The target is a PqqD family protein from Chloroflexota, or possibly one domain of it.

Target sequence: MITPNPPQTYFCPPHIRWAYDAACILVVNEQTRQAHMLVAEEAAIWDWLMLGYSYAQLIQFIAASSDLPTVQAENHLRQQLQTWQESGLLQKVAHHG

Starting binder sequence: MESELEVEAEERDGTIYANVTYRVDGQTVEADVVIDPNGRVTMDLSDADFSKEVFLEIVRAVREIMRLASRRGRSGRFFLPRRFRRRRR

Computed backbone of the complex, before any changes:
Amino acid sequence: MITPNPPQTYFCPPHIRWAYDAACILVVNEQTRQAHMLVAEEAAIWDWLMLGYSYAQLIQFIAASSDLPTVQAENHLRQQLQTWQESGLLQKVAHHG
Amino acid sequence: MESELEVEAEERDGTIYANVTYRVDGQTVEADVVIDPNGRVTMDLSDADFSKEVFLEIVRAVREIMRLASRRGRSGRFFLPRRFRRRRR
Repeated sequence: MITPNPPQTYFCPPHIRWAYDAACILVVNEQTRQAHMLVAEEAAIWDWLMLGYSYAQLIQFIAASSDLPTVQAENHLRQQLQTWQESGLLQKVAHHG
Repeated sequence: MESELEVEAEERDGTIYANVTYRVDGQTVEADVVIDPNGRVTMDLSDADFSKEVFLEIVRAVREIMRLASRRGRSGRFFLPRRFRRRRR
């Protein structure tokens, strides 16, 4: 028995480097020389993702921290992950049969 | 270690465009920084092969730009000091 849509898994390619300073995270793509300074909720989501929290846990954290309904929190998370994927900061790995 | 930080910034339609130049021990790293009206920061770096300490100085420079813009309120333009200089021992 196989679920049709396994949870998406993201990982950080090895050419992505980040460092913390106070409540900010600087994320650098060493291939493109582009960098992103993450603050506030964006920084928290990055940190939670790198700590290994699940997609469902991230939704709950965002809903609680932003006082949003779960559906809106998921839409926010999905847009954020898509943005990072399009920027080359994350790659999808979950491709199971 | 002796370092020098230069910042030139301009605000246009709520977006801040800045060039940050950091020089240390004969090395120069430049960052072209864009801060959109929502405060999102992106940078184009002249080199991505620099130390964590250089990274952090660039981050601190960008935070200072954001602080100065916030202190000015809704002004579309800030003073462009000839440069910010920061000396380390």

All structures here are computer models, and every effect on binding is predicted from them rather than measured.

The first variant changes the binder's F to Y at position 55. For binding to the target, this edit is predicted to be detrimental. In the starting design, F55 sits on the binder's first helix and rests against the target's R17, L26 and V28. Tyrosine keeps the ring but adds a hydroxyl, which may be hard to accommodate beside greasy leucine and valine side chains. The variant has no reliable modelled pose, so that is only an inference. The starting design remains the baseline.

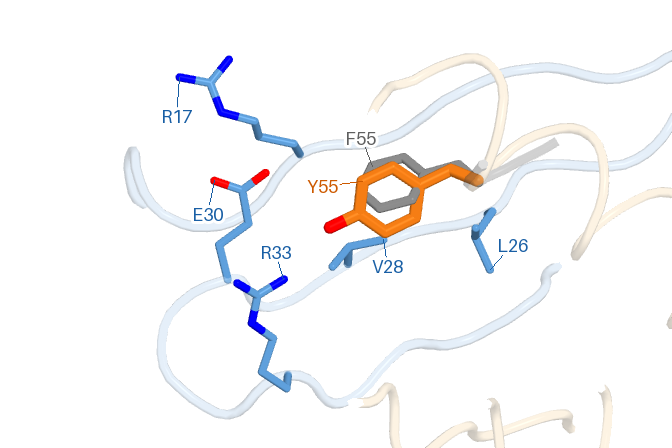
F to Y at position 55 near the target's R17, L26 and V28, with the old side chain in gray, the new one in orange and target residues in blue. Each close-up shows one of several predicted models, with close polar atoms joined by dashes; only those that persist from model to model count as bonds in the text.

Should A to L at position 48 be adopted, the target is expected to be held more weakly. The binder's A48 lies in the loop between its fourth strand and first helix, touching the target's E30 while its backbone hydrogen bonds to R17. Leucine reaches much farther than alanine and may crowd this spot, though the model cannot place the variant with confidence. A48 stays.

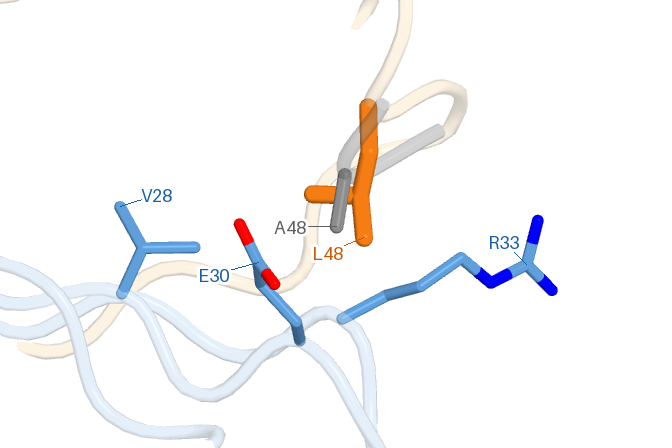
A to L at position 48, with the target's V28, E30 and R33.

Three edits come together next: F to D at position 50, K to W at position 52 and V to F at position 62. In the model, the set appears detrimental to binding, and no dependable pose emerges. In the baseline, the loop residue F50 hydrogen bonds through its backbone to the target's R17. On the helix, K52 has no lasting contact and V62 leans on the target's M37. Trading a ring for a charge could unsettle the loop, and either new aromatic could be too bulky, but the effects cannot be separated. None is kept.

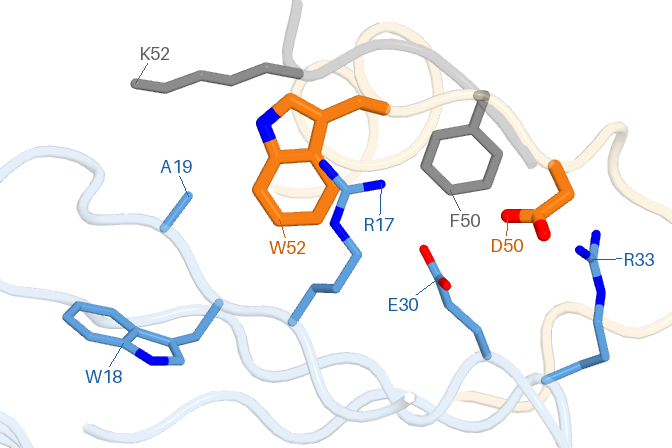
F to D at position 50 and K to W at position 52, with the target's R17, W18, A19, E30 and R33.

With A to V at position 48, predicted affinity probably rises above the baseline. Valine keeps the backbone hydrogen bond to the target's R17 and the contact with E30, and it now touches R33 too, as the binder shifts its pose. Glutamate and arginine have charged tips, but their carbon stems can support a small nonpolar group. Valine plausibly adds that contact without needing the room that leucine does. This variant becomes the baseline.

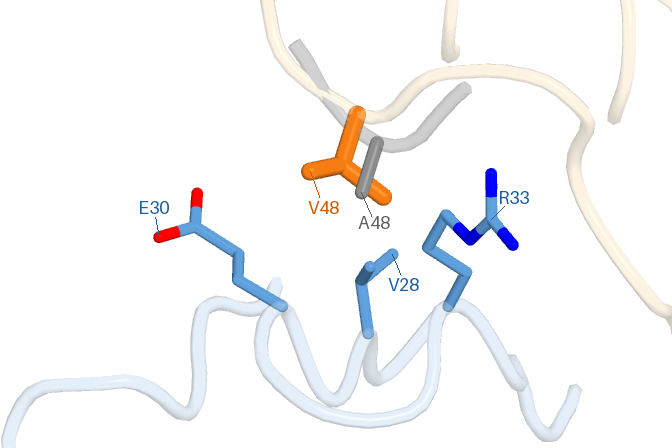
A to V at position 48, beside the target's V28, E30 and R33.

If V to P at position 48 and F to V at position 55 are applied to the binder, computed binding goes down sharply. No trustworthy pose is found. Proline restricts the loop's backbone and has no amide hydrogen to donate, so it could disturb the way position 48 meets the target's R17, E30 and R33. Valine at 55 meanwhile removes the ring that covers R17, L26 and V28. Either edit, or their combination, could be responsible, and the baseline is unchanged.

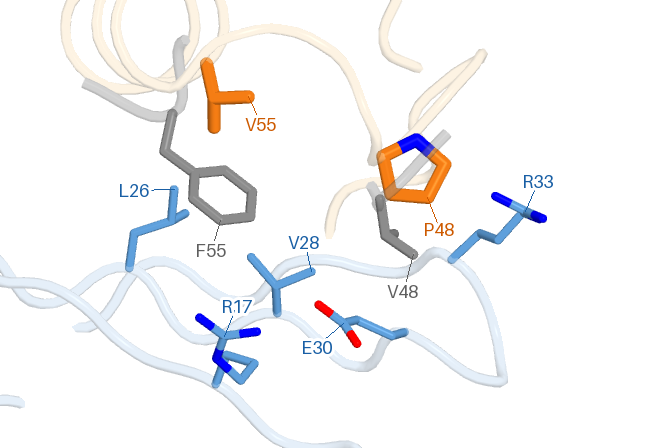
V to P at position 48 and F to V at position 55, with the target's R17, L26, V28, E30 and R33.

For binding to the target, L to R at position 56 is predicted to be strongly detrimental. The helix residue L56 lies against the target's D21, so a positive charge might seem a natural partner. Yet this variant yields no convincing pose, and the baseline's contacts do not explain why. A nearby opposite charge is evidently not enough in this setting, and L56 stays in the baseline.

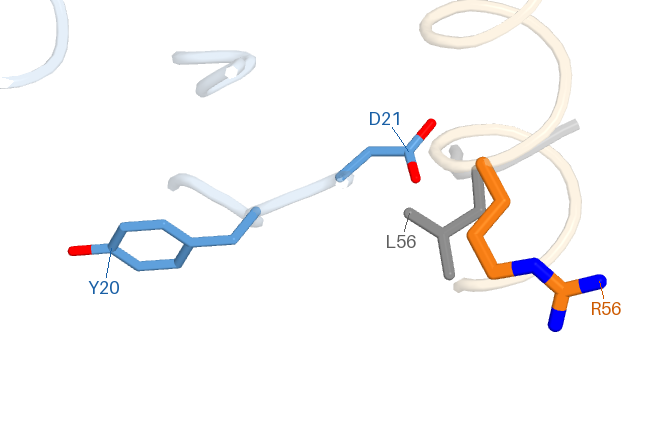
L to R at position 56, near the target's Y20 and D21.

Should V to W at position 48 be adopted, the model expects the target to be held far more weakly. V48 fits against the target's E30 and R33, while the tryptophan variant cannot be placed reliably. Alanine, valine, leucine and tryptophan have now each been tried here, and the two larger ones fare worst. The likely reading is that this loop position has room for only a compact side chain. Valine is retained.

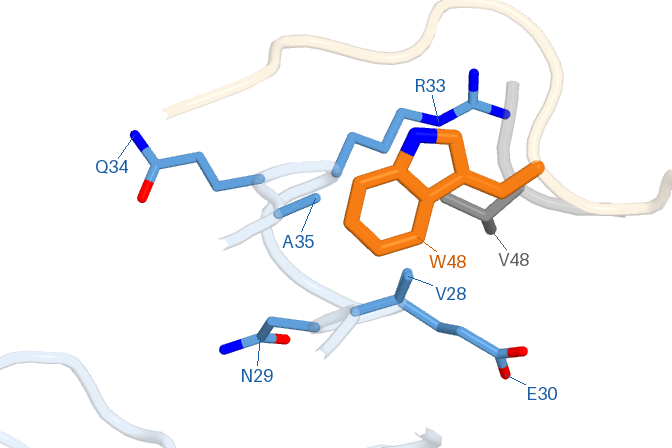
V to W at position 48, with the target's V28, E30, R33 and neighboring residues.

Combining M to A at position 43 with R to F at position 63 appears highly detrimental to predicted binding. The binder's M43 sits on the fourth strand, pairing backbone to backbone with the target's A35 while its side chain covers L26 and A35. R63, on the helix, forms a salt bridge with the target's D21 and touches C24 and M37. Alanine would strip away most of the nonpolar cover, and phenylalanine cannot make the salt bridge. With no credible pose and neither edit tested alone, the loss belongs to the pair, which is dropped.

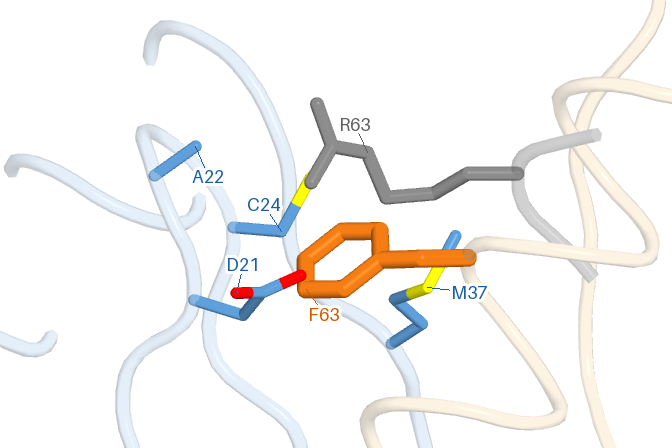
R to F at position 63, with the variant laid onto the earlier design's pose near the target's D21, A22, C24 and M37.

The next variant carries D to Q at position 44, D to Q at position 47 and V to I at position 59. Its modelled affinity probably rises above the baseline. On the strand, D44 only grazes the target's R33 and Q34, whereas Q44 hydrogen bonds to the backbone of T32 and R33. Glutamine is longer and, unlike aspartate, can donate a hydrogen bond to a backbone carbonyl. In the loop, Q47 just brushes R33, where D47 had no stable contact. On the helix, I59 meets the same target residues as V59, D21 and L26, with a little more nonpolar bulk.

The pose also shifts, giving the binder's L45 a further backbone hydrogen bond to R33 and bringing its I58 onto L26. No single edit can claim the gain, and all three enter the baseline.

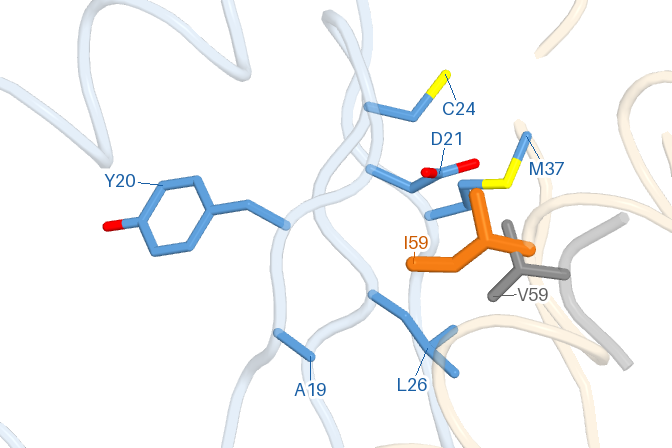
V to I at position 59, with the target's D21, C24, L26 and M37 among the residues drawn.

If F to V at position 55 and L to R at position 56 are applied to this baseline, predicted binding goes up. F55 spans the target's R17, A19, L26 and V28, while the smaller V55 touches only A19 and L26. R56 lies against D21, as leucine did, without forming a salt bridge. Elsewhere, the binder's I59 gains contact with the target's C24 and M37. The F50 hydrogen bond to R17, the I58 contact with L26 and the R60 salt bridge with D21 all disappear.

Both edits appeared earlier in variants that fared much worse, so context matters. Perhaps removing the ring lets the helix settle differently and accommodate arginine, or perhaps the edits at 44, 47 and 59 prepared the way. The contacts cannot decide between these ideas. The pair is carried forward.

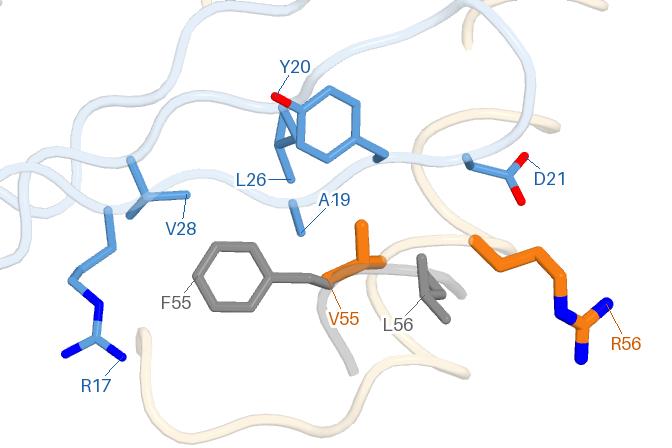
F to V at position 55 and L to R at position 56, with the target's R17, A19, D21, L26 and V28.

For binding to the target, S to G at position 46 is computed to be detrimental. Both residues make only glancing contact with the target's R33, so the contacts offer no explanation. Glycine may make the binder's loop more flexible and costlier to hold in place. Serine stays.

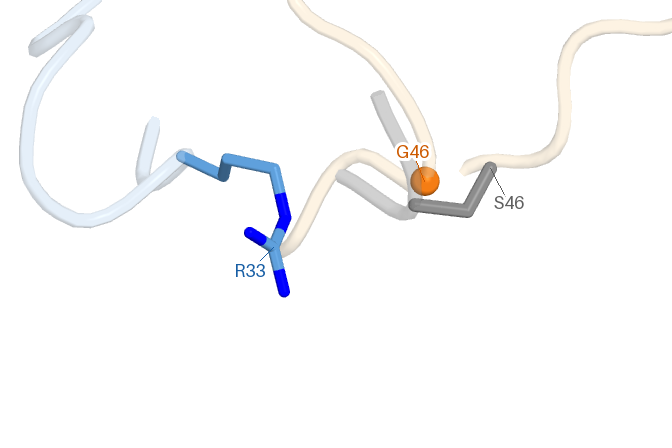
S to G at position 46, next to the target's R33.

Should V to Y at position 41, S to W at position 46 and V to Q at position 48 be adopted, the target is predicted to be held much more weakly. The binder's V41 pairs its backbone with the target's M37 and rests on that residue. S46 skims R33, and V48 now touches V28, E30 and R33. The variant puts big rings in place of two small side chains and a longer, polar one where compact valine has done well. Crowding is plausible, but without a reliable pose it cannot be located. The baseline stands.

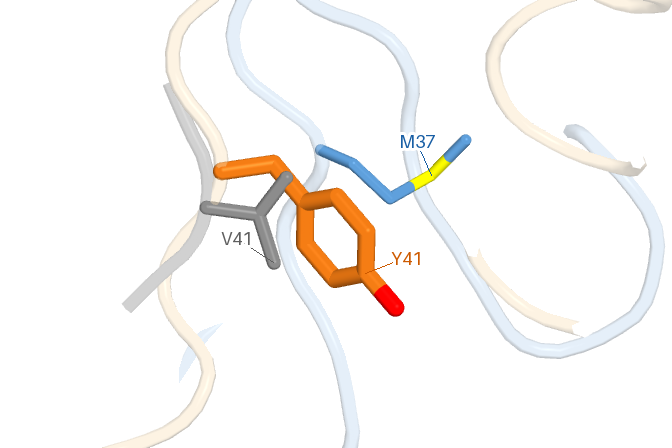
V to Y at position 41, beside the target's M37.

L to Y at position 45 appears severely detrimental to binding in the model. L45 does two jobs on the binder's strand: its backbone hydrogen bonds with the target's R33, and its side chain nestles against V28 and A35. Tyrosine is longer, stiffer and polar at the tip. It probably fits that nonpolar patch badly and could pry the paired strands apart, although no firm pose is available to show this. Leucine is kept.

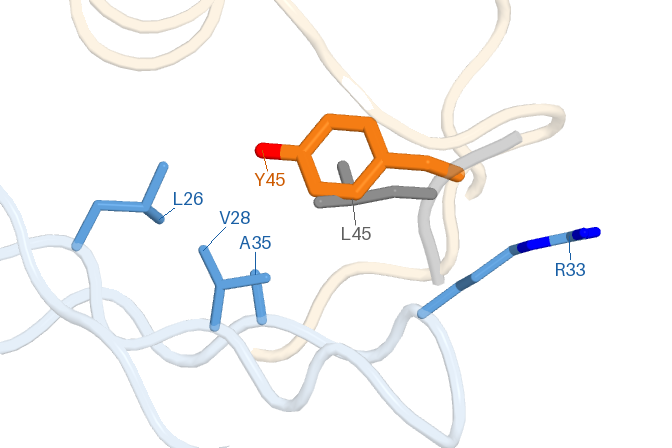
L to Y at position 45, with the target's L26, V28, R33 and A35.

With D to P at position 49, predicted affinity probably climbs above the baseline. D49 makes no consistent contact from the binder's loop, while P49 sits against the target's V28, which the binder's V48 no longer touches. S46 gains a backbone hydrogen bond to R33, and R60 recovers its salt bridge with D21. Proline's nonpolar ring suits a valine surface better than a carboxylate does, and its rigidity may steady the loop. This variant becomes the baseline.

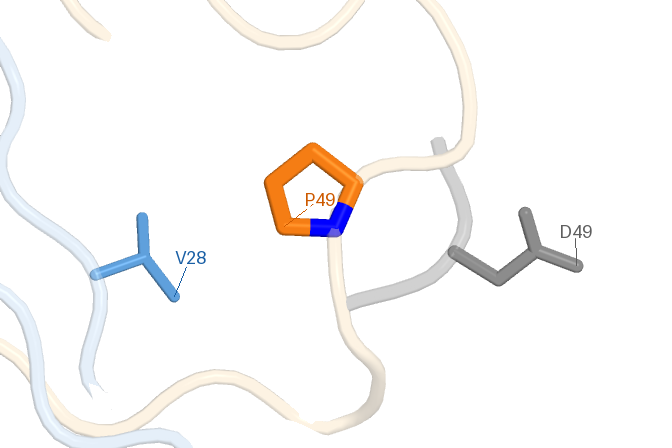
D to P at position 49, beside the target's V28.

If R to N at position 60 and V to Y at position 62 are applied to the helix, binding is expected to go down. Short, neutral N60 hardly reaches the target's D21, so the salt bridge is gone. Y62 keeps the contact with M37 and extends to V39. Elsewhere, the binder's R40 forms a salt bridge with the target's E42, I58 returns to L26, and R63 hydrogen bonds to the backbone of D21. Against that, T42 leaves H36, R56 leaves D21 and R63 leaves M37. The new contacts apparently do not repay the losses, though either edit could be the cause. Neither is kept.

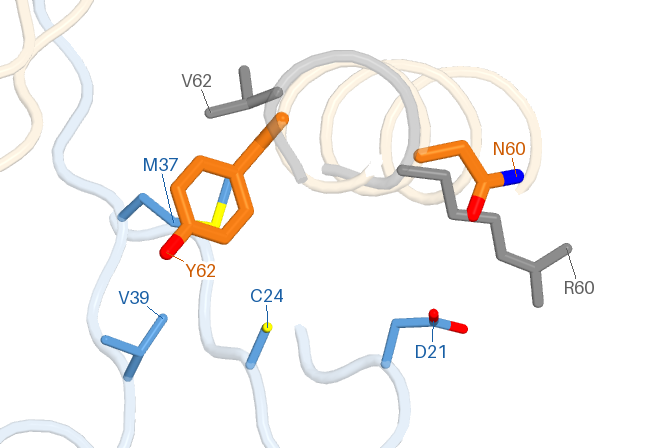
R to N at position 60 and V to Y at position 62, with the target's D21, C24, M37 and V39.

Another variant combines V to N at position 48, P to F at position 49 and I to W at position 59. For binding to the target, the combination is predicted to be strongly detrimental. N48 keeps the contact with the target's E30, adds a hydrogen bond to its backbone and touches R33. F49 loses proline's hold on V28, which the binder's F50 now touches. W59 hydrogen bonds to D21 and still meets C24 and M37, but gives up L26.

The binder's Q44 gains a hydrogen bond to the backbone of R33, while M43 loses its packing on A35, V62 leaves M37, and S46 loses its bond to R33. One reading is that new polar contacts cannot make up for poorer nonpolar fit, but no edit is isolated. All three are discarded.

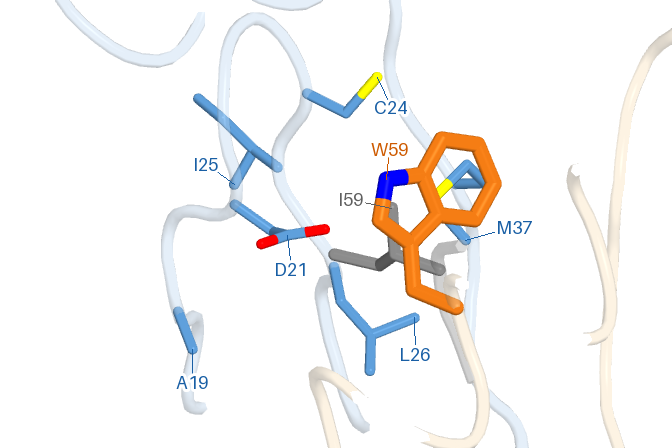
I to W at position 59, with the target's A19, D21, C24, L26 and M37.

The best design overall is the baseline reached with D to P at position 49. It carries Q44, Q47, V48, P49, V55, R56 and I59, has a confidently modelled interface, and is predicted to bind far better than the starting design.

Final binder sequence: MESELEVEAEERDGTIYANVTYRVDGQTVEADVVIDPNGRVTMQLSQVPFSKEVVREIIRAVREIMRLASRRGRSGRFFLPRRFRRRRR

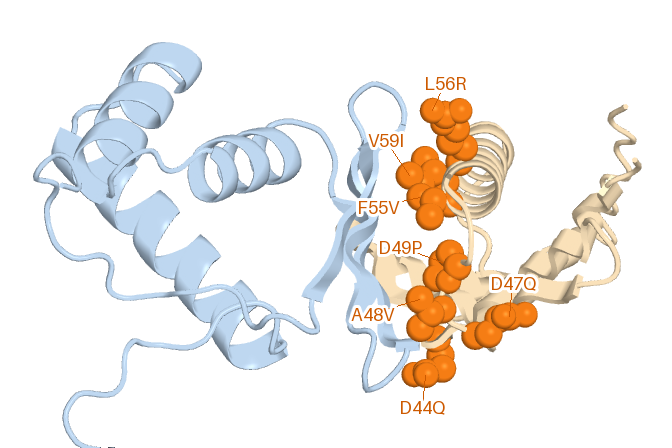
The whole final complex, with the target in pale blue, the binder in pale orange and the side chains that differ from the start as orange spheres.

For this target, the predictions favor a binder strand paired with the target's own. Binder positions 41, 43 and 45 hydrogen bond backbone to backbone with the target's M37, A35 and R33, and their nonaromatic, greasy side chains (V, M and L) cover M37, L26, A35 and V28. Between them, T42 touches the target's H36 and Q44 reaches the backbone of T32. In the following loop, the models prefer serine over glycine at 46, a compact valine at 48 against the target's E30, and proline at 49 against V28.

On the helix, the favored design uses modest aliphatic side chains: V55 on the target's A19 and L26, I59 on D21, C24, L26 and M37, and V62 on M37. Its R60 forms a salt bridge with the target's D21, R56 lies alongside that residue, and R63 rests on M37. V55 and R56 are supported only as a pair, in the later background.

The predictions argue against adding bulk at 48 or tyrosine at 45 or 55. More broadly, every variant that introduces an aromatic residue fares worse, although many carry other edits too. What the models favor is a close fit of small and medium side chains around an intact strand pairing.